# Fifteen nanobody residues and one response regulator surface: edits in orderPlease disregard the title line above, which is inaccurate; the document starts here.

# Editing a nanobody against a bacterial response regulator

The target is a response regulator from a Frisingicoccus species; the sequence shown may be only one of its domains.

Target sequence: MKILHLEDDVFKRKKIERILCSAGADHSVWVKNLEDGIICIEEAQNKSEPYDLIISDMYYPLKDGGRETEAGTMLLSILKDKGIDTPVIICSSARLRIPEAYECLWYSENSNWDRQLESLLRKIQEK

Starting nanobody, numbered sequentially along the chain: QVQLQESGGGLVQSGGSLRLSCAASRNLDDIFKMGWYRQAPGNQRELVASIYILGQIKYVDSVKGRFTISRDIAENTVYLQMNSLNPEDTAVYYCKGTIIPDYREHDYWGKGTQVTVSS

Predicted starting complex, target first:
């Protein structure tokens, strides 16, 4: 399973990475900003090797070194406009409901986001 | 809130050129997407060209190679250079700006500028 992960927080990235590895999804690509994410997605589309899943935070920079912004919403809008149907899981410390996303996970000690992610990975792999 | 003001429309002969301008009331670096749309009488409003905050550009097929969208960040202005115009390009041209203030797209439109191409 080919996964793209957009996340600028190193600790959150490492937690998610451990879950991906334990679920057998060891072909993940990590980027820290939207620009690099879009480049990766476009390259995969051009090679006819699209990502099977995208995991994204809501707030992260547009470009390397930039300030954090609502890049997750921009990602969803760009994918929609390009007709890219790759499922997007939004994993955010803000409790969100985003209809364009495949699923929203609340990244909090008060939630079971990690078990929810494991379940979603199994569900997507069985397709 | 975004206010948009188009200019540069007019009457031009077939094969001619026009440049449309869209002045925005806020910094273009804060606007996720700017676009040009057009509406001929009896038709639905259609996309012509758009430019995203990161610089990605999209054109509808019928204008590729003839029209060029660009922006001047310092002037808060987006342009549409229209070359090799034909009568089928006759329409009211609208500027659209999209921002994302609350995890949702919010669209803002200009009043439009008439472009008329005579044969």
């Amino acid at each position: 399973m080919k996964i793209l992960h957009l996340e600028d927080d190193v600790f959150k990235r490492k937690k998610i990475e451990r879950i991906l590895c334990s679920a057998g999804a060891d072909h993940s690509v990590w980027v820290k900003n939207l620009e690099d994410g879009i480049i990766c997605i476009e390259e995969a589309q051009n090679k006819s090797e699209p990502y099977d899943l995208i995991i994204s935070d809501m707030y992260y920079p547009l470009k390397d070194g930039g300030r954090e912004t609502e890049a997750g919403t921009m990602l969803l809008s760009i994918l929609k406009d390009k007709g890219i149907d790759t499922p997007v899981i939004i994993c955010s410390s803000a409790r969100l409901r985003i209809p364009e996303a495949y699923e929203c996970l609340w990244y909090s000690e008060n939630s079971n986001w990690d078990r929810q992610l494991e379940s979603l990975l199994r569900k997507i792999q069985e397709k | 809130q975004v206010q948009l003001q188009e200019s540069g429309g007019g009457l031009v002969q077939s094969g001619g050129s026009l440049r449309l301008s869209c002045a925005a009331s806020r910094n273009l670096d804060d606007i996720f997407k700017m676009g040009w749309y057009r509406q001929a009488p009896g038709n639905q409003r259609e996309l012509v060209a758009s430019i995203y905050i990161l610089g990605q550009i999209k054109y509808v097929d019928s204008v590729k190679g003839r029209f060029t969208i660009s922006r001047d960040i310092a002037e808060n202005t987006v342009y549409l250079q229209m070359n090799s115009l034909n009568p089928e390009d006759t329409a009211v041209y609208y500027c659209k700006g999209t921002i994302i203030p609350d995890y949702r797209e919010h669209d803002y439109w200009g009043k439009g500028t008439q472009v008329t191409v005579s044969s």

Every structure and every outcome described here is computed, not measured, so all statements about binding are predictions.

1. The first variant carries p.Ile53Asn, made on the starting design. Ile53 sits in the binder's CDR2 and rests against the target's Leu62, a loop residue. The edit swaps a greasy side chain for a polar amide of similar size. Here's my read on p.Ile53Asn: probably a large loss in affinity. The model no longer settles on a dependable interface, so there are no new contacts to read. A likely reason is that asparagine's polar group is a poor partner for a leucine. The starting design remains the best design so far.

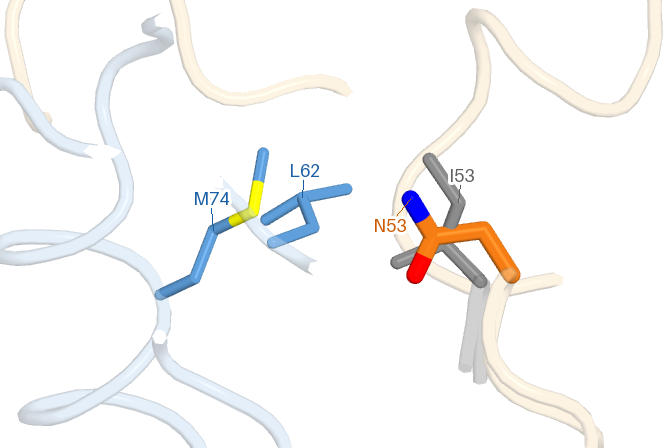
Close-up of p.Ile53Asn laid onto the earlier design's pose, with the old side chain in gray, the new one in orange, and the target's Leu62 and Met74 in blue. The close-ups each come from a single predicted structure, whose polar contacts are dashed; the description keeps to bonds found in a majority of the models.

2. The next variant, p.Leu54Ala, is again made on the starting design. Leu54 is the neighboring CDR2 residue, and it touches the target's Leu34, Glu35, Leu62 and Lys63. Alanine is still nonpolar but much smaller. The short version for p.Leu54Ala: likely much worse binding. The predicted interface is too uncertain to interpret contact by contact. The loss probably reflects missing bulk, since alanine can't fill the space leucine occupied. The starting design stays in place.

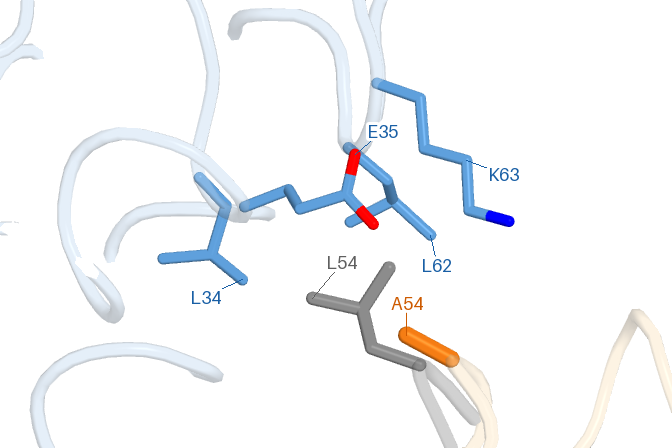
Close-up of p.Leu54Ala laid onto the earlier design's pose, with the target's Leu34, Glu35, Leu62 and Lys63.

3. This variant moves to CDR3 with p.Tyr103Ala, on the starting design. Tyr103 lies against the target's Met58, Tyr59, Glu70 and Leu96. It also hydrogen-bonds to Tyr59, and its backbone hydrogen-bonds to Glu70. In the presence of p.Tyr103Ala, predicted binding to the target appears diminished. The model offers no trustworthy arrangement for the altered loop. Alanine has neither the aromatic ring nor the hydroxyl, which plausibly explains the drop. The starting design is kept.

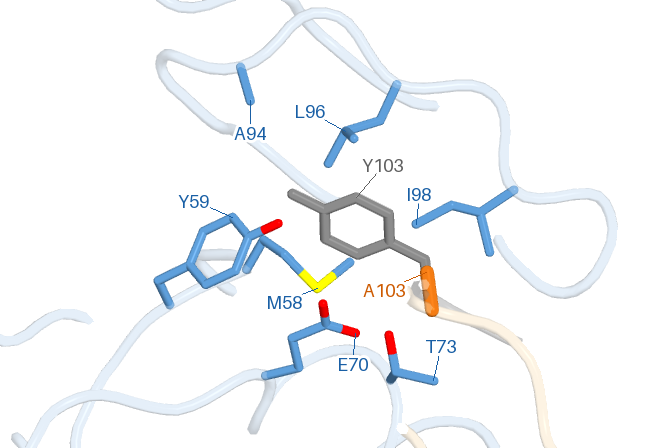
Close-up of p.Tyr103Ala, with the target's Met58, Tyr59, Glu70, Thr73, Ala94, Leu96 and Ile98.

4. Position 53 returns with p.Ile53Lys, on the starting design. As before, the binder's Ile53 sits against the target's Leu62. Lysine is longer than isoleucine and carries a positive charge. Here's my read on p.Ile53Lys: probably a large loss in affinity. Once more, no reliable interface emerges. The charge is probably unwelcome beside a greasy leucine, in line with the result for asparagine here. The starting design is still the best design so far.

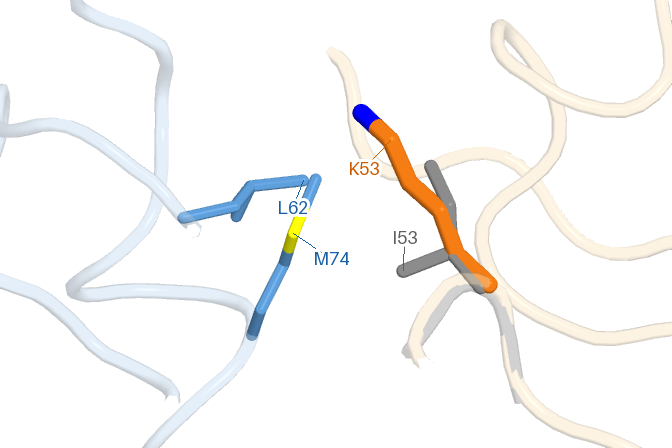
Close-up of p.Ile53Lys laid onto the earlier design's pose, with the target's Leu62 and Met74.

5. The variant p.Lys58Arg, on the starting design, changes a CDR2 residue at the margin of the interface. Lys58 makes only slight contact with the target's Asp81. Arginine keeps the positive charge on a different, larger head group. The short version for p.Lys58Arg: likely better binding. Arg58 still only grazes Asp81, and no other contact changes. A positive charge suits the neighborhood of an aspartate, but lysine had that too, so the contacts don't explain the gain. Arg58 is carried forward, and this variant becomes the best design so far.

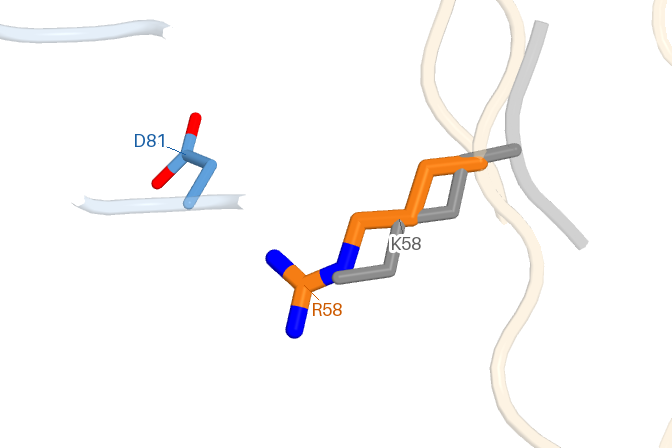
Close-up of p.Lys58Arg, with the target's Asp81.

6. With Arg58 in place, the next variant adds p.Leu54Ile in CDR2. In this background Leu54 touches the target's Leu34, Glu35 and Lys63. Isoleucine has the same number of carbons, branched differently. In the presence of p.Leu54Ile, predicted binding to the target appears essentially unaffected. Ile54 keeps Leu34, picks up Ile38, and gives up Glu35 and Lys63. Elsewhere, the binder's Gln56 gains a hydrogen bond to Glu42, and Tyr103 reaches Ile98. Similar size and greasiness probably let isoleucine stand in for leucine, where the smaller alanine could not. With no clear gain, Leu54 stays.

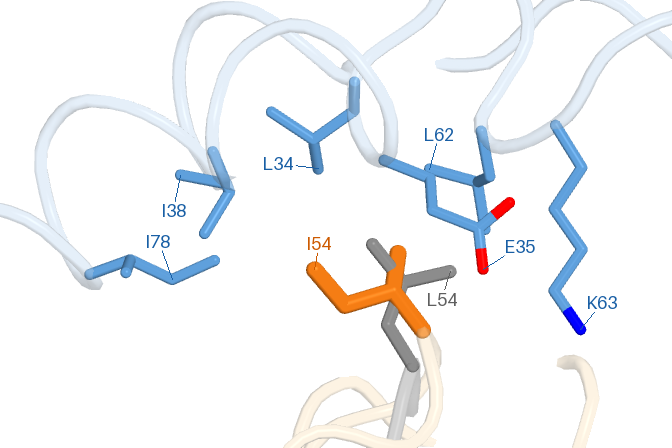
Close-up of p.Leu54Ile, with the target's Leu34, Glu35, Ile38, Leu62, Lys63 and Ile78.

7. Back in CDR3, p.Glu105Ile is made on the design carrying Arg58. Glu105 hydrogen-bonds to the target's Ser77, a helix residue. Isoleucine removes the charge and all of the side chain's hydrogen-bonding ability. Here's my read on p.Glu105Ile: probably a large loss in affinity. Ile105 has only marginal contact with Ser77, and the hydrogen bond is gone. A greasy side chain is likely a poor match for a serine that had a polar partner. The Arg58 design remains the best so far.

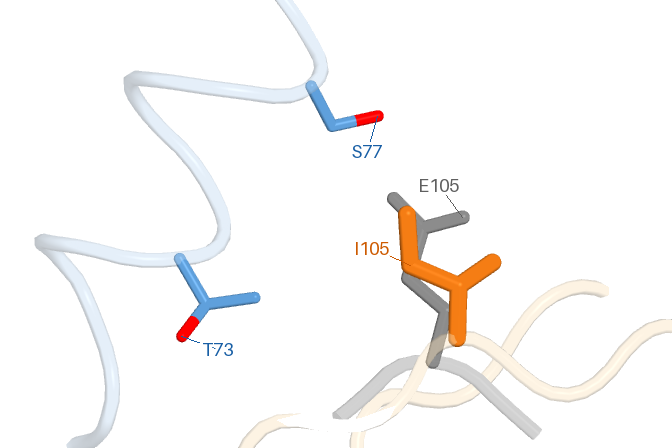
Close-up of p.Glu105Ile, with the target's Thr73 and Ser77.

8. The variant p.Ile100Leu also alters CDR3 of the Arg58 design. Ile100 lies against the target's Glu70, Thr73 and Met74. Leucine is equally greasy but branches at a different point. The short version for p.Ile100Leu: likely worse binding. Leu100 keeps Thr73 and Met74 but loses Glu70, while the binder's Tyr103 gains contact with Ile98. Greasiness alone seems not to be enough here, so the side chain's shape probably matters. Ile100 is retained.

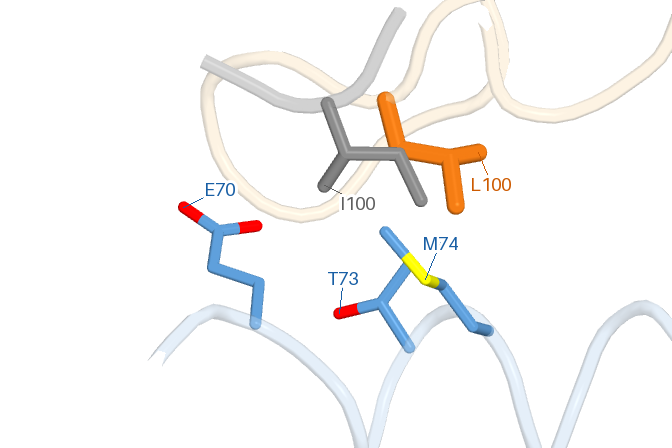
Close-up of p.Ile100Leu, with the target's Glu70, Thr73 and Met74.

9. In CDR1, p.Lys33Arg is made on the Arg58 design. Lys33 forms a salt bridge with the target's Asp81. Arginine preserves the charge and can make more hydrogen bonds. In the presence of p.Lys33Arg, predicted binding to the target appears enhanced. Arg33 holds the salt bridge to Asp81 and adds a hydrogen bond to Ser77. That extra bond may contribute to the gain. Arg33 joins Arg58, and the pair forms the best design so far.

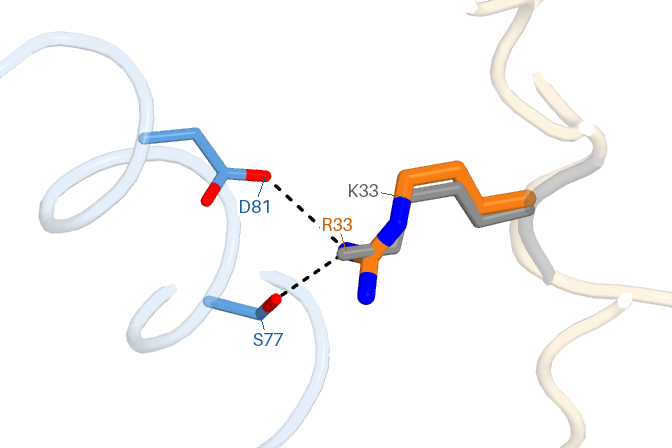
Close-up of p.Lys33Arg, with the target's Ser77 and Asp81.

10. Position 100 is edited again, this time as p.Ile100Ser on the design with Arg33 and Arg58. Ile100 still touches the target's Glu70, Thr73 and Met74. Serine is smaller and polar. Here's my read on p.Ile100Ser: probably a large loss in affinity. The model can't place this interface with any assurance. Serine likely offers too little greasy surface to replace isoleucine, especially near Met74. The design with Arg33 and Arg58 stands.

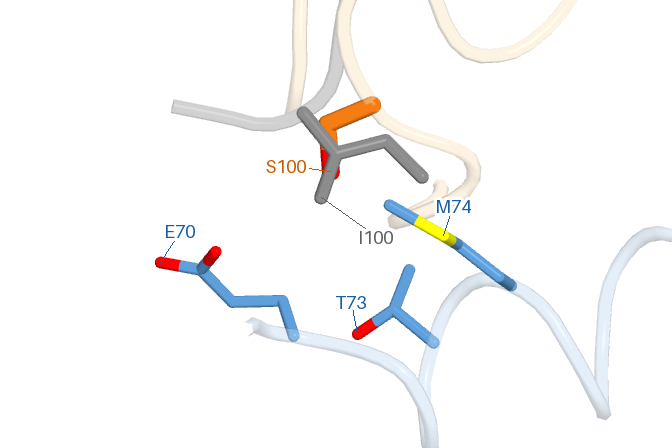
Close-up of p.Ile100Ser laid onto the earlier design's pose, with the target's Glu70, Thr73 and Met74.

11. The variant p.Phe32Val, on the same design, changes CDR1. Phe32 lies against the target's Met74, Ser77 and Ile78, all on a helix. Valine is nonpolar too, but smaller and without a ring. The short version for p.Phe32Val: likely much worse binding. No interface is predicted clearly enough to list new contacts. Valine probably covers too little of the surface that phenylalanine's ring covered. Phe32 is kept, alongside Arg33 and Arg58.

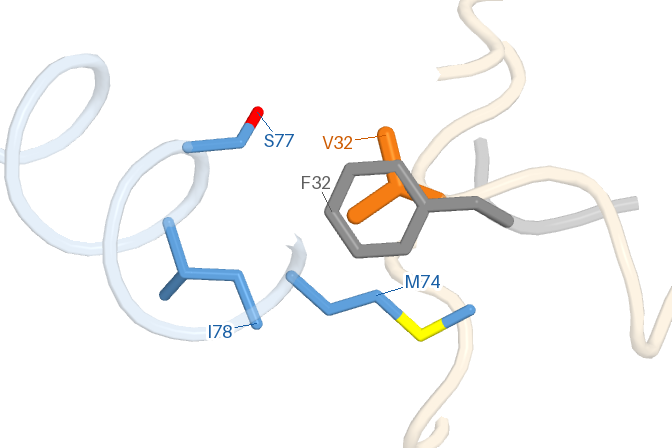
Close-up of p.Phe32Val, with the target's Met74, Ser77 and Ile78.

12. Tyr103 is edited once more, as p.Tyr103Ser on the design with Arg33 and Arg58. In this background Tyr103 touches the target's Met58 and Leu96, and its backbone hydrogen-bonds to Thr73. Serine keeps a hydroxyl but loses the ring. In the presence of p.Tyr103Ser, predicted binding to the target appears diminished. Ser103 makes a hydrogen bond to Glu70, but the contacts with Met58 and Leu96 disappear. One new polar contact probably can't make up for the lost aromatic surface. The best design so far is unchanged.

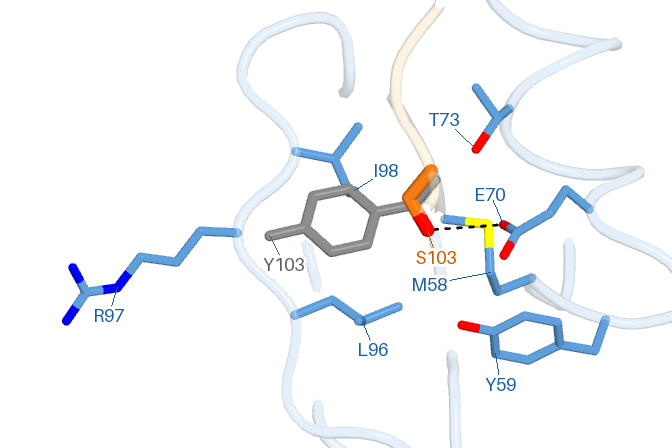
Close-up of p.Tyr103Ser, with the target's Met58, Tyr59, Glu70, Thr73, Leu96, Arg97 and Ile98.

13. The variant p.Pro101Glu changes CDR3 of the design with Arg33 and Arg58. Pro101 has only a light contact with the target's Glu70. The edit puts a negative charge near another negative charge and removes a rigid proline from the loop. Here's my read on p.Pro101Glu: probably a large gain in affinity. Glu101 itself still only skims Glu70. Around it, the backbones of Asp102 and Tyr103 now hydrogen-bond to Glu70, while Arg33 loses its bond to Ser77 and Tyr103 loses its backbone bond to Thr73. The benefit may come through the loop's backbone rather than the new side chain, though the contacts don't settle this. Glu101 joins Arg33 and Arg58 in the best design so far.

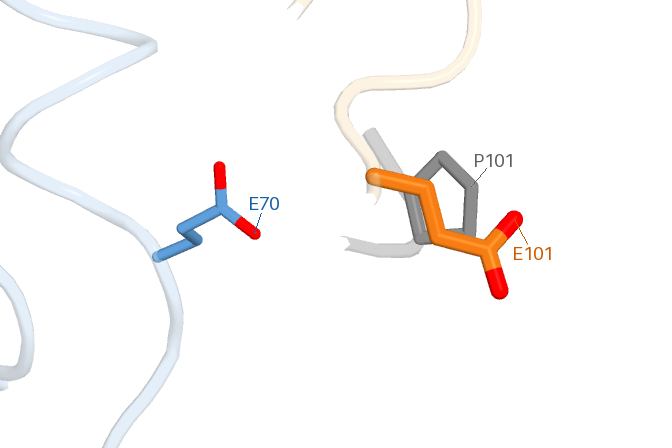
Close-up of p.Pro101Glu, with the target's Glu70.

14. On the design with Arg33, Arg58 and Glu101, the next variant carries p.Ile100Met. Ile100 touches the target's Glu70, Thr73 and Met74. Methionine is greasy, unbranched and flexible. The short version for p.Ile100Met: likely worse binding. Met100 keeps Thr73 and Met74 but drops Glu70, even as Arg33 regains its hydrogen bond to Ser77. As with leucine, a greasy side chain of another shape probably fits less well. Ile100 stays.

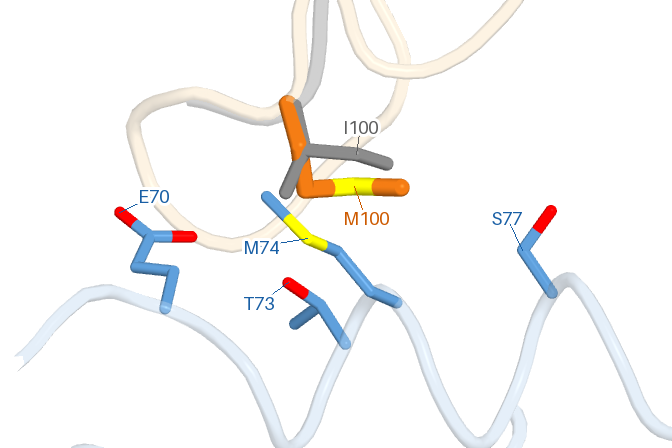
Close-up of p.Ile100Met, with the target's Glu70, Thr73, Met74 and Ser77.

15. The variant p.Tyr103Lys is made on the same design. Tyr103 now touches the target's Met58, Tyr59, Glu70, Leu96 and Ile98, with a hydrogen bond to Tyr59 and a backbone hydrogen bond to Glu70. Lysine is long and charged but has no ring. In the presence of p.Tyr103Lys, predicted binding to the target appears diminished. Lys103 keeps both hydrogen bonds and its contacts with Met58 and Ile98, but not the rest. Arg33 gains a hydrogen bond to Ser77, Asp102 sits uncomfortably close to the like-charged Glu70, and Asp30 loses its salt bridge with Arg67. The missing aromatic surface is a likely cause, as with alanine and serine. Tyr103 is retained.

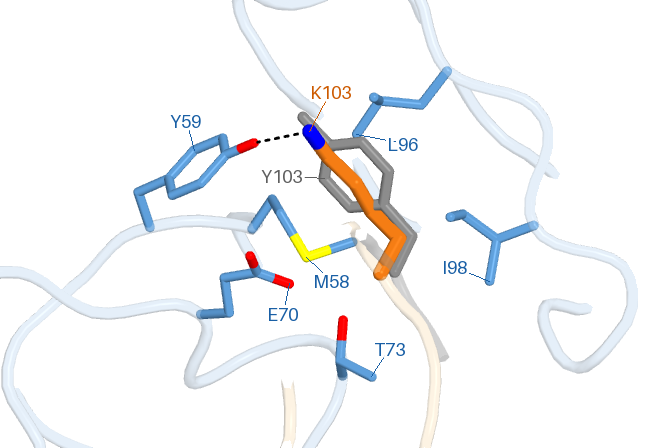
Close-up of p.Tyr103Lys, with the target's Met58, Tyr59, Glu70, Thr73, Leu96 and Ile98.

The overall best design is therefore p.Lys33Arg + p.Lys58Arg + p.Pro101Glu, predicted to bind far better than the starting nanobody.

Final nanobody: QVQLQESGGGLVQSGGSLRLSCAASRNLDDIFRMGWYRQAPGNQRELVASIYILGQIRYVDSVKGRFTISRDIAENTVYLQMNSLNPEDTAVYYCKGTIIEDYREHDYWGKGTQVTVSS

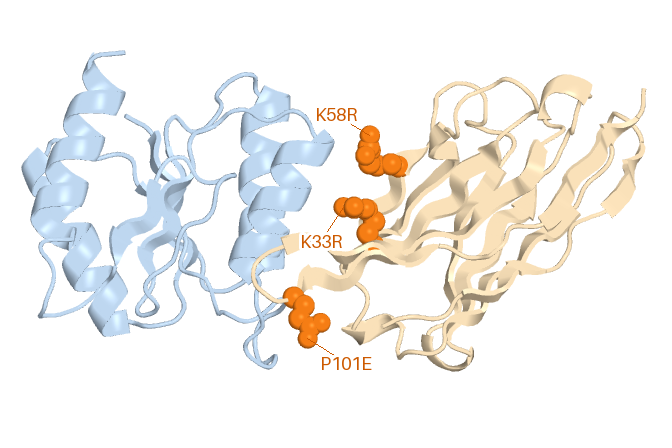
The whole final complex, with the target in pale blue, the binder in pale orange, and the side chains that differ from the start as orange spheres.

What does this target want from a binder? The predictions favor greasy side chains at the binder's positions 32, 53, 54 and 100, each with its own demands. Position 32 favors phenylalanine over the smaller valine against Met74, Ser77 and Ile78. Position 53 needs a nonpolar residue beside Leu62, and both polar and charged replacements are best avoided. Position 54 needs bulk: leucine and isoleucine look interchangeable, but alanine is too small. Position 100 favors isoleucine in particular, with leucine and methionine weaker and serine much weaker.

Position 103 calls for tyrosine, whose ring covers a patch including Met58 and Leu96; hydrogen bonds alone don't rescue its replacements. At position 105, the predictions favor a polar partner for Ser77, and glutamate serves better than isoleucine.

Facing Asp81, positive charge suits position 33, where arginine is favored over lysine. Arginine is also favored at position 58, for reasons the contacts leave open. At position 101, glutamate is strongly favored over proline, perhaps because of how the loop's backbone meets Glu70. That explanation is tentative, and it doesn't show that negative charge near Glu70 is helpful in general.